Side-chain swaps in a minibinder against a Fusarium protein

The surface covered by this binder was a mostly helical patch on the fungal N-terminal domain-containing protein from the Fusarium fujikuroi species complex. One stretch carried acidic side chains among small residues, while another offered leucine, isoleucine, serine and a few basic groups.

Target sequence: MADPVGITGTAIGVVSFGLQLYTGISQYLGAVKGRDEDLQRAKQYANAFQASLKVLGDTILKVNDEQAAAKSVIQDCKLSCEAELTALGALLNDLKGPQPLQDDPFSKVKGSLQKWSYPFKQRNLSRLEERLESTNSILKLSLSALQL

Starting binder, 94 residues: DRAEERFEKAVDRFEEKFDDVEDDDDDDDDDDDELKYLLAMFLKMQAVRARFEQLAGDSELSEKTRRKYKRFQKLLRKVEAKVERLLARRERRQ

The binder's second helix made most of the contacts, running from target Leu148 past Leu141 and Asp76 to Arg131, with some help from its third helix. All structures and binding changes described here were predicted by computation, and none was observed in an experiment. Each step was built on, and compared with, the best design so far, called the reference. Swaps always refer to the binder.

Step 1 made p.Ala40Arg in the second helix, and predicted binding was reduced. Ala40 had only grazed target Asp76. Arginine could in principle pair with that carboxylate, but the variant could not be placed reliably on the target, so its contacts offered no explanation.

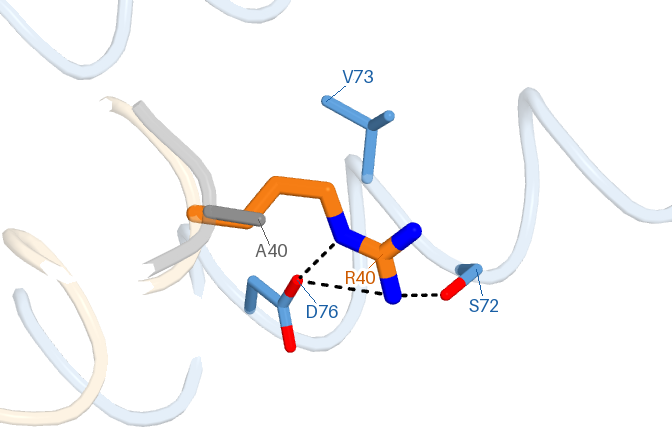
The p.Ala40Arg swap, with the old side chain in gray, the new one in orange, and target Ser72, Val73 and Asp76 in blue. Here and below, any dashes link polar atoms that lie close in one sampled model; the discussion ignores those that don't recur across predictions.

Step 2 combined p.Lys36Ile, p.Ala40Arg and p.Ala50Thr, and predicted affinity fell sharply. Lys36 had rested against target Leu148, and Ala50 against target Ala83. No dependable complex emerged. Isoleucine and threonine branch at the beta carbon, which can be awkward in a helix, though neither was tested separately.

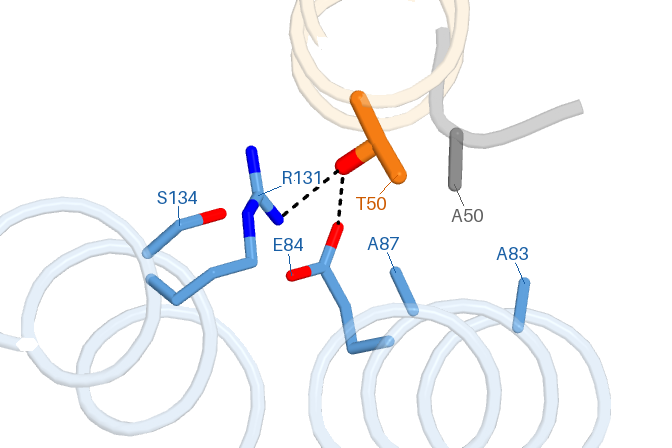
The p.Ala50Thr swap with target Ala83, Glu84 and Arg131.

Step 3, with p.Lys36Ile, p.Leu39Val, p.Lys44Asn and p.Arg90Phe, was predicted to bind far worse. Leu39 had lain across target Leu141, Ser144, Ala145 and Leu148, Lys36 and Arg90 had flanked that same Leu148, and Lys44 had formed a salt bridge with target Asp76. The new arrangement was uncertain, but valine's shorter reach and asparagine's lack of charge were plausible costs.

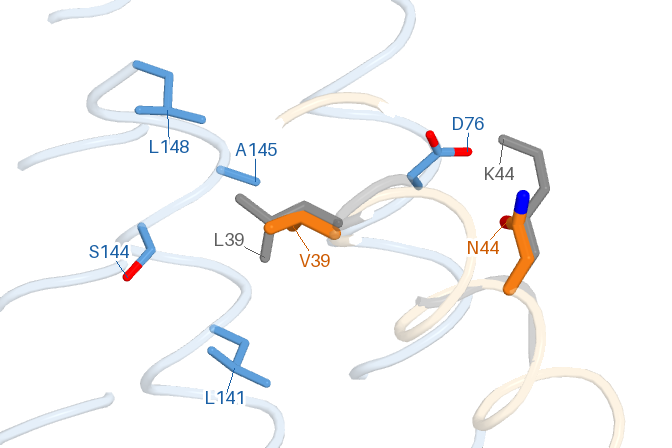
The p.Leu39Val and p.Lys44Asn swaps overlaid on the reference pose, with target Asp76, Leu141 and Ala145.

Step 4 introduced p.Arg49Ser, and predicted binding was improved. Arg49, in the second helix, had a salt bridge to target Glu84 and a hydrogen bond to target Ser134, but it also sat near the positive charge of target Arg131. Serine made no lasting contact, while binder Gln46 gained a hydrogen bond to target Glu84. Relief of repulsion, together with that new bond, probably outweighed what was lost. This variant became the reference.

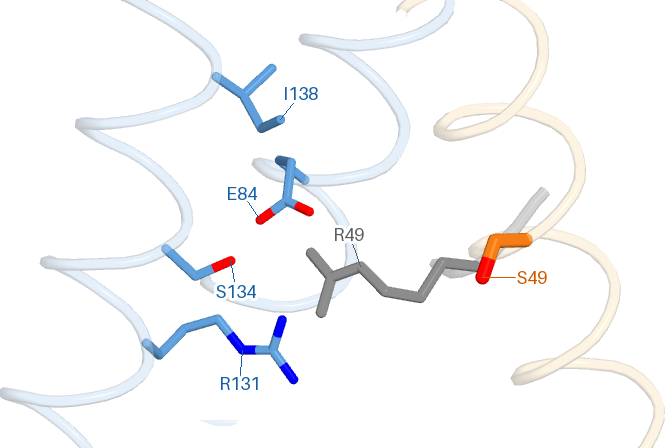
The p.Arg49Ser swap with target Glu84, Arg131 and Ser134.

Step 5 brought p.Asp28Gly, p.Lys36Ile, p.Gln46Met and p.Glu84Asn, a set computed to be strongly unfavorable. Binder Asp28 lay in a loop without steady target contact, and binder Glu84 only brushed target Leu141. Methionine could not have replaced the hydrogen bond from Gln46 to target Glu84, though without a trustworthy structure that remained just one possible cause.

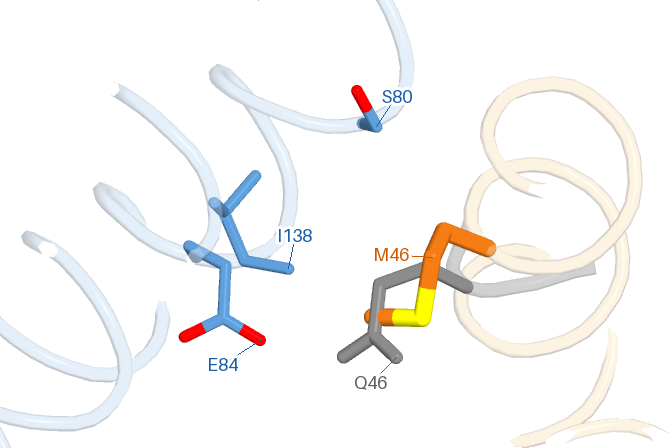
The p.Gln46Met swap with target Ser80, Glu84 and Ile138.

Step 6 made p.Leu35Met, p.Gln54Ser and p.Leu87Ile, and predicted binding was greatly reduced. Leu35 had leaned on target Leu148, whereas Gln54 only skimmed target Thr86, and Leu87 target Leu141 and Ser144. The variant had no well-defined placement, and these modest former contacts did not explain so large a drop.

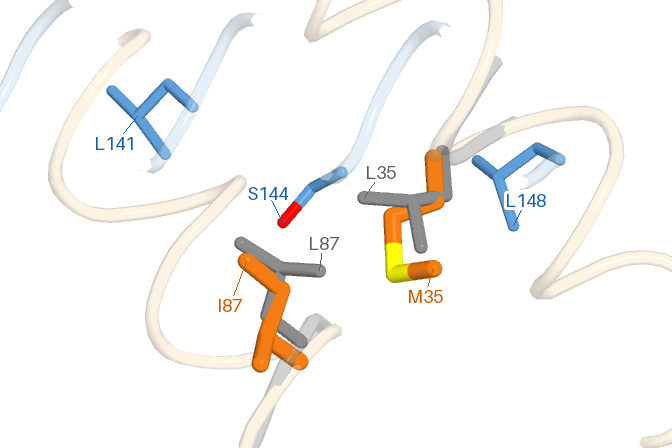
The p.Leu87Ile and p.Leu35Met swaps with target Leu141, Ser144 and Leu148.

In step 7, p.Leu35Met, p.Leu39Ala, p.Lys44Glu and p.Leu87Val gave a design predicted to bind much more weakly. Its docking was unresolved. Alanine would have removed most of the side chain covering target Leu141, Ser144 and Ala145, and glutamate would have faced target Asp76 with a like charge, so either could have contributed.

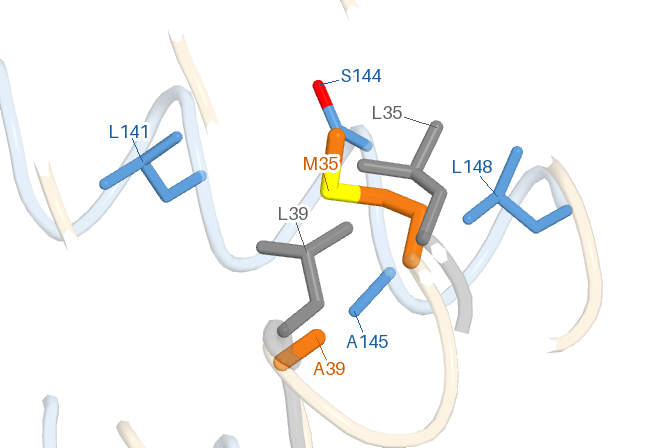
The p.Leu39Ala and p.Leu35Met swaps overlaid on the reference pose, with target Leu141, Ala145 and Leu148.

Step 8 tested p.Leu39Ile alone, and predicted affinity fell. Leucine had reached target Leu141, Ser144 and Ala145, but isoleucine kept only Ala145. The two are isomers, so the loss pointed to shape: branching closer to the backbone apparently covered less of the patch in this setting.

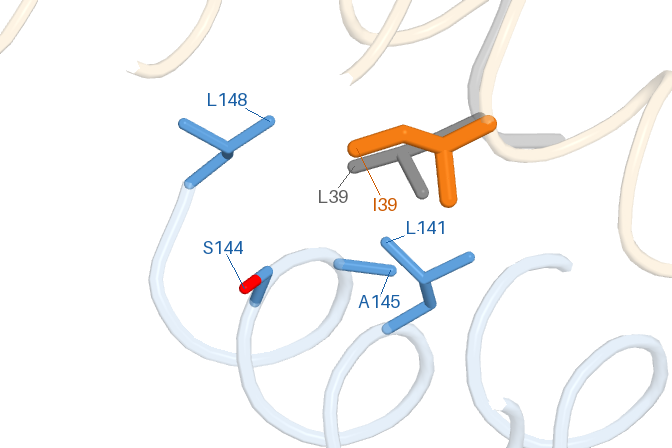
The p.Leu39Ile swap with target Leu141, Ser144 and Ala145.

Step 9 joined p.Leu35Phe, p.Lys36Phe and p.Leu39Gln, and the result was predicted to bind far worse. No reliable bound structure was found. The rings may have crowded target Leu148, where Leu35 and Lys36 had fitted, and glutamine would have brought a polar amide to target Leu141 and Ala145.

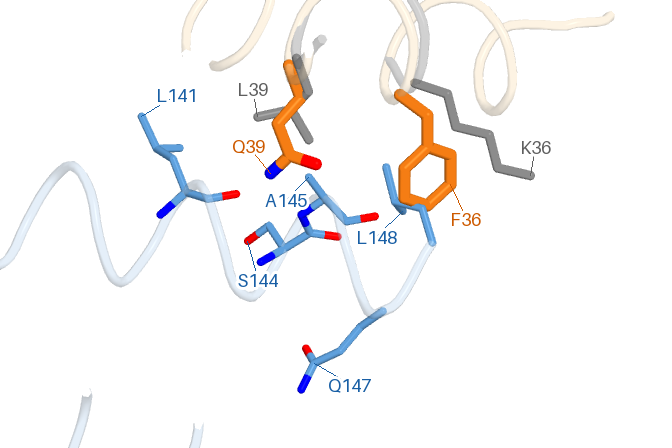
The p.Leu39Gln and p.Lys36Phe swaps overlaid on the reference pose, with target Leu141, Ala145 and Leu148.

With p.Lys36Ile, p.Leu43Ile and p.Arg90Tyr in step 10, predicted affinity fell steeply. Leu43 had sat mid-interface against target Asp76, Cys77 and Ser80, while Lys36 and Arg90 had met target Leu148. Reshaping the middle and the end together may have spoiled the fit, but the new contacts could not be established.

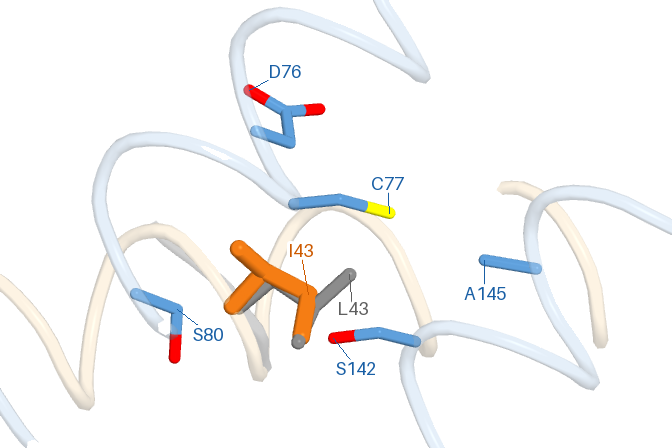
The p.Leu43Ile swap overlaid on the reference pose, with target Asp76, Cys77 and Ser80.

Step 11 comprised p.Lys36Val, p.Phe42Trp, p.Lys44Arg and p.Ala50Asp, and was computed to be highly unfavorable. Phe42 had covered target Ile138 and Leu141, and Ala50 had touched target Ala83. Arginine preserved the charge facing target Asp76, so tryptophan's bulk or a poorly solvated aspartate seemed likelier causes, though there was no credible complex to check.

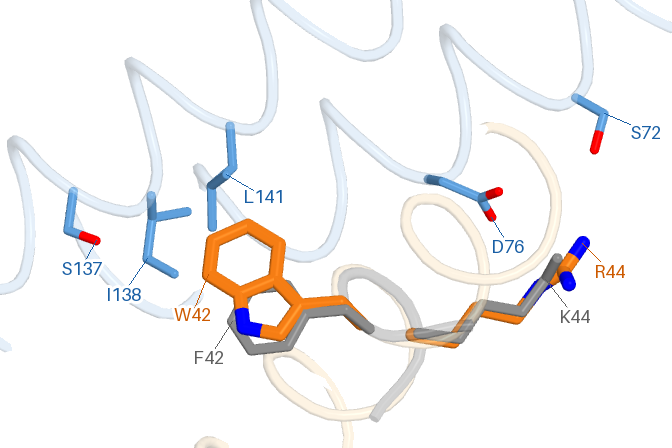
The p.Phe42Trp and p.Lys44Arg swaps overlaid on the reference pose, with target Asp76, Ile138 and Leu141.

Step 12 combined p.Leu39Ile, p.Ala40Arg, p.Lys44Arg and p.Gln46Tyr, and predicted affinity rose. Unlike alanine, Arg40 lay along target Ser72 and Val73, hydrogen bonded to Ser72 and formed a salt bridge with Asp76, to which Arg44 kept lysine's bridge. Tyr46 retained glutamine's hydrogen bond to target Glu84 and contact with Ile138, and added packing against target Ser80, Ala83 and Glu84. Ile39 touched target Leu141 and Ala145. Meanwhile, Leu43 lost its packing against target Asp76, as did Ala50 against target Ala83.

All four swaps entered the reference, and none could be credited individually. Both p.Ala40Arg and p.Leu39Ile had reduced predicted binding on their own, so either their effects depended on their neighbors or the other swaps paid for them.

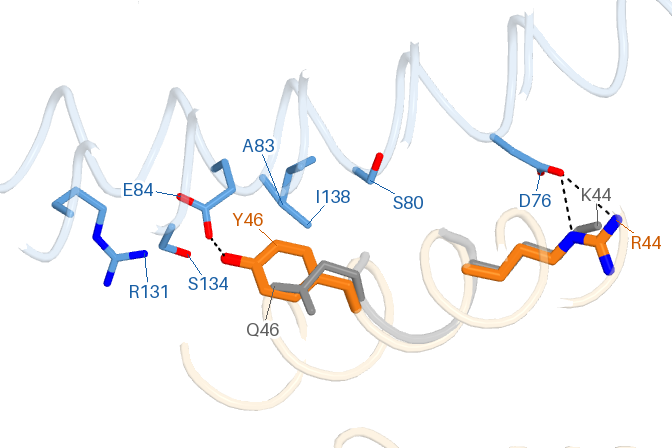
The p.Gln46Tyr and p.Lys44Arg swaps with target Asp76, Ser80, Glu84 and Ile138.

Step 13 made p.Leu35Val, p.Arg40Tyr, p.Leu43Val and p.Leu87Tyr, and predicted binding was much reduced. The binding geometry was unclear. Tyrosine could not have kept the salt bridge from Arg40 to target Asp76, and the valines may have fallen short of target Leu148, Ser80 and Ile138, which Leu35 and Leu43 had reached between them.

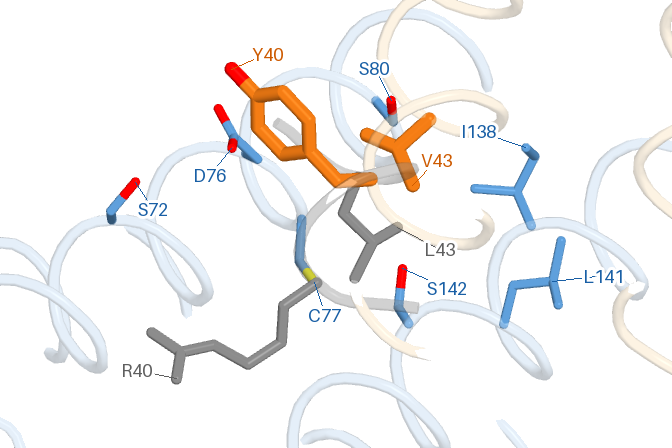
The p.Leu43Val and p.Arg40Tyr swaps with target Ser72, Asp76, Ser80 and Ile138.

Step 14, carrying p.Glu4Gln, p.Val79Ala and p.Val83Ala, was predicted to bind more tightly. Binder positions 4, in the first helix, and 79, in the third, had no steady target contact before or after, and position 83 still only grazed target Leu141. The gains appeared elsewhere on the third helix: binder Glu80 and Glu84 hydrogen bonded to target Ser137, and Leu87 settled against target Ser144. Smaller, helix-friendly alanines may have let that helix sit closer, though no swap was isolated. All three were carried forward.

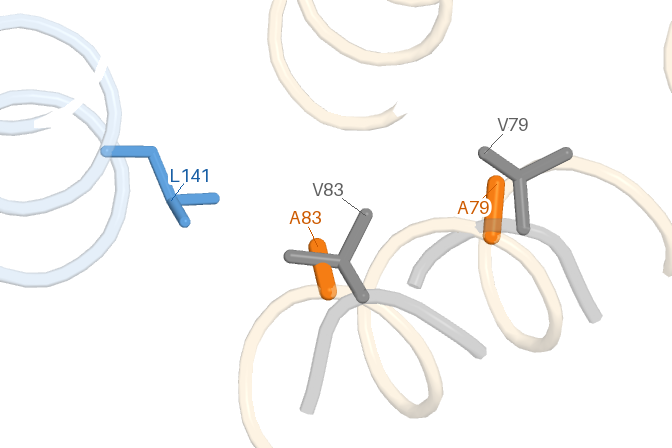
The p.Val83Ala and p.Val79Ala swaps with target Leu141.

Step 15 brought p.Arg40Phe, p.Leu43Val, p.Ala50Gly and p.Glu91Leu, and predicted affinity fell a long way. No convincing placement resulted. Phenylalanine could not have supplied arginine's polar bonds to target Ser72 and Asp76, valine shortened the side chain facing target Ser80, and glycine tends to loosen helices. Glu91 had hardly reached target Lys140.

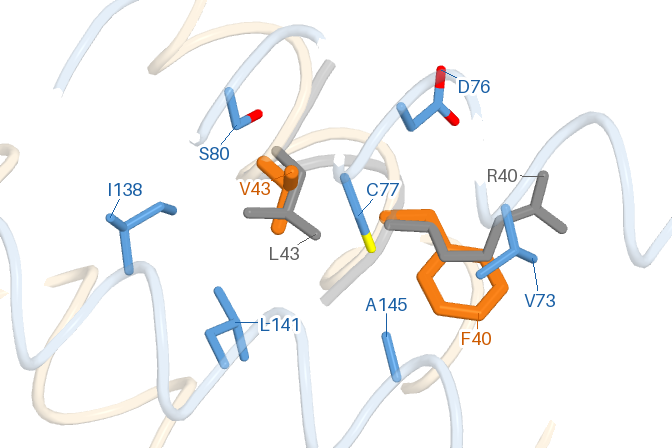
The p.Leu43Val and p.Arg40Phe swaps with target Val73, Asp76 and Ser80.

In step 16, p.Val21Ile, p.Lys36Leu, p.Leu43Ile and p.Lys74Arg were together computed to be very unfavorable. Val21 and Lys74 had made no persistent target contact, which cast suspicion on replacing Lys36 beside target Leu148 and Leu43 beside target Ser80. The modelled complex was too uncertain to confirm this.

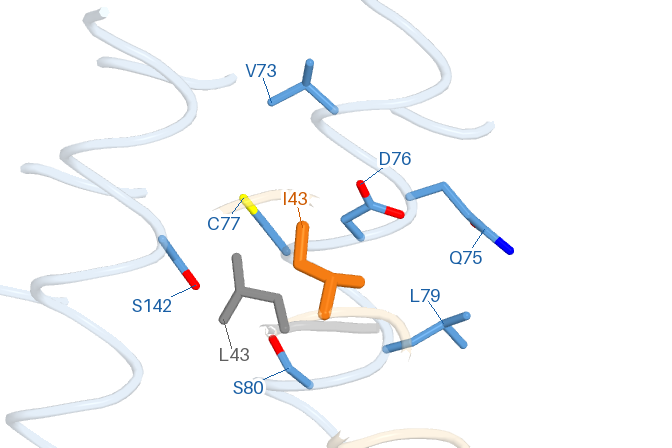
The p.Leu43Ile swap overlaid on the reference pose, with target Asp76, Cys77 and Ser80.

The best design was the one from step 14, predicted to bind far better than the start and with a confidently modelled interface. It carried p.Glu4Gln, p.Leu39Ile, p.Ala40Arg, p.Lys44Arg, p.Gln46Tyr, p.Arg49Ser, p.Val79Ala and p.Val83Ala.

Final sequence: DRAQERFEKAVDRFEEKFDDVEDDDDDDDDDDDELKYLIRMFLRMYAVSARFEQLAGDSELSEKTRRKYKRFQKLLRKAEAKAERLLARRERRQ

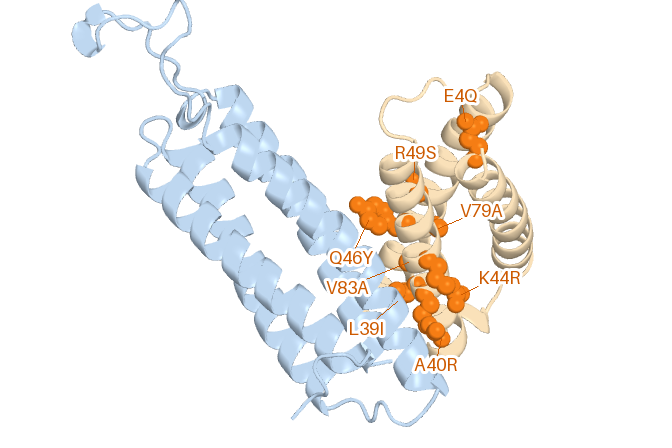
The whole final complex, with the target in pale blue, the binder in pale orange, and side chains differing from the start as orange spheres.

Overall, the predictions favored a second helix that matched both kinds of surface on this target. On the nonpolar side, that meant binder Leu35 and Lys36 around target Leu148, leucine or (in suitable company) isoleucine at 39 against target Leu141, and Phe42 over target Ile138 and Leu141. On the acidic side, it meant positive side chains at 40 and 44 facing target Asp76, Leu43 against target Ser80, and a residue such as tyrosine at 46 that could both pack and hydrogen bond to target Glu84. The favored third helix had alanines at 79 and 83, glutamates reaching target Ser137, and Leu87 and Arg90 against target Ser144 and Leu148.

The predictions preferred small, neutral serine to arginine at binder position 49, near target Arg131. They disfavored every design that replaced binder Leu35, Lys36 or Leu43, put a small or polar residue at 39, or removed a positive charge facing target Asp76. Those swaps always came in groups, so they were grounds for caution rather than firm rules for each position.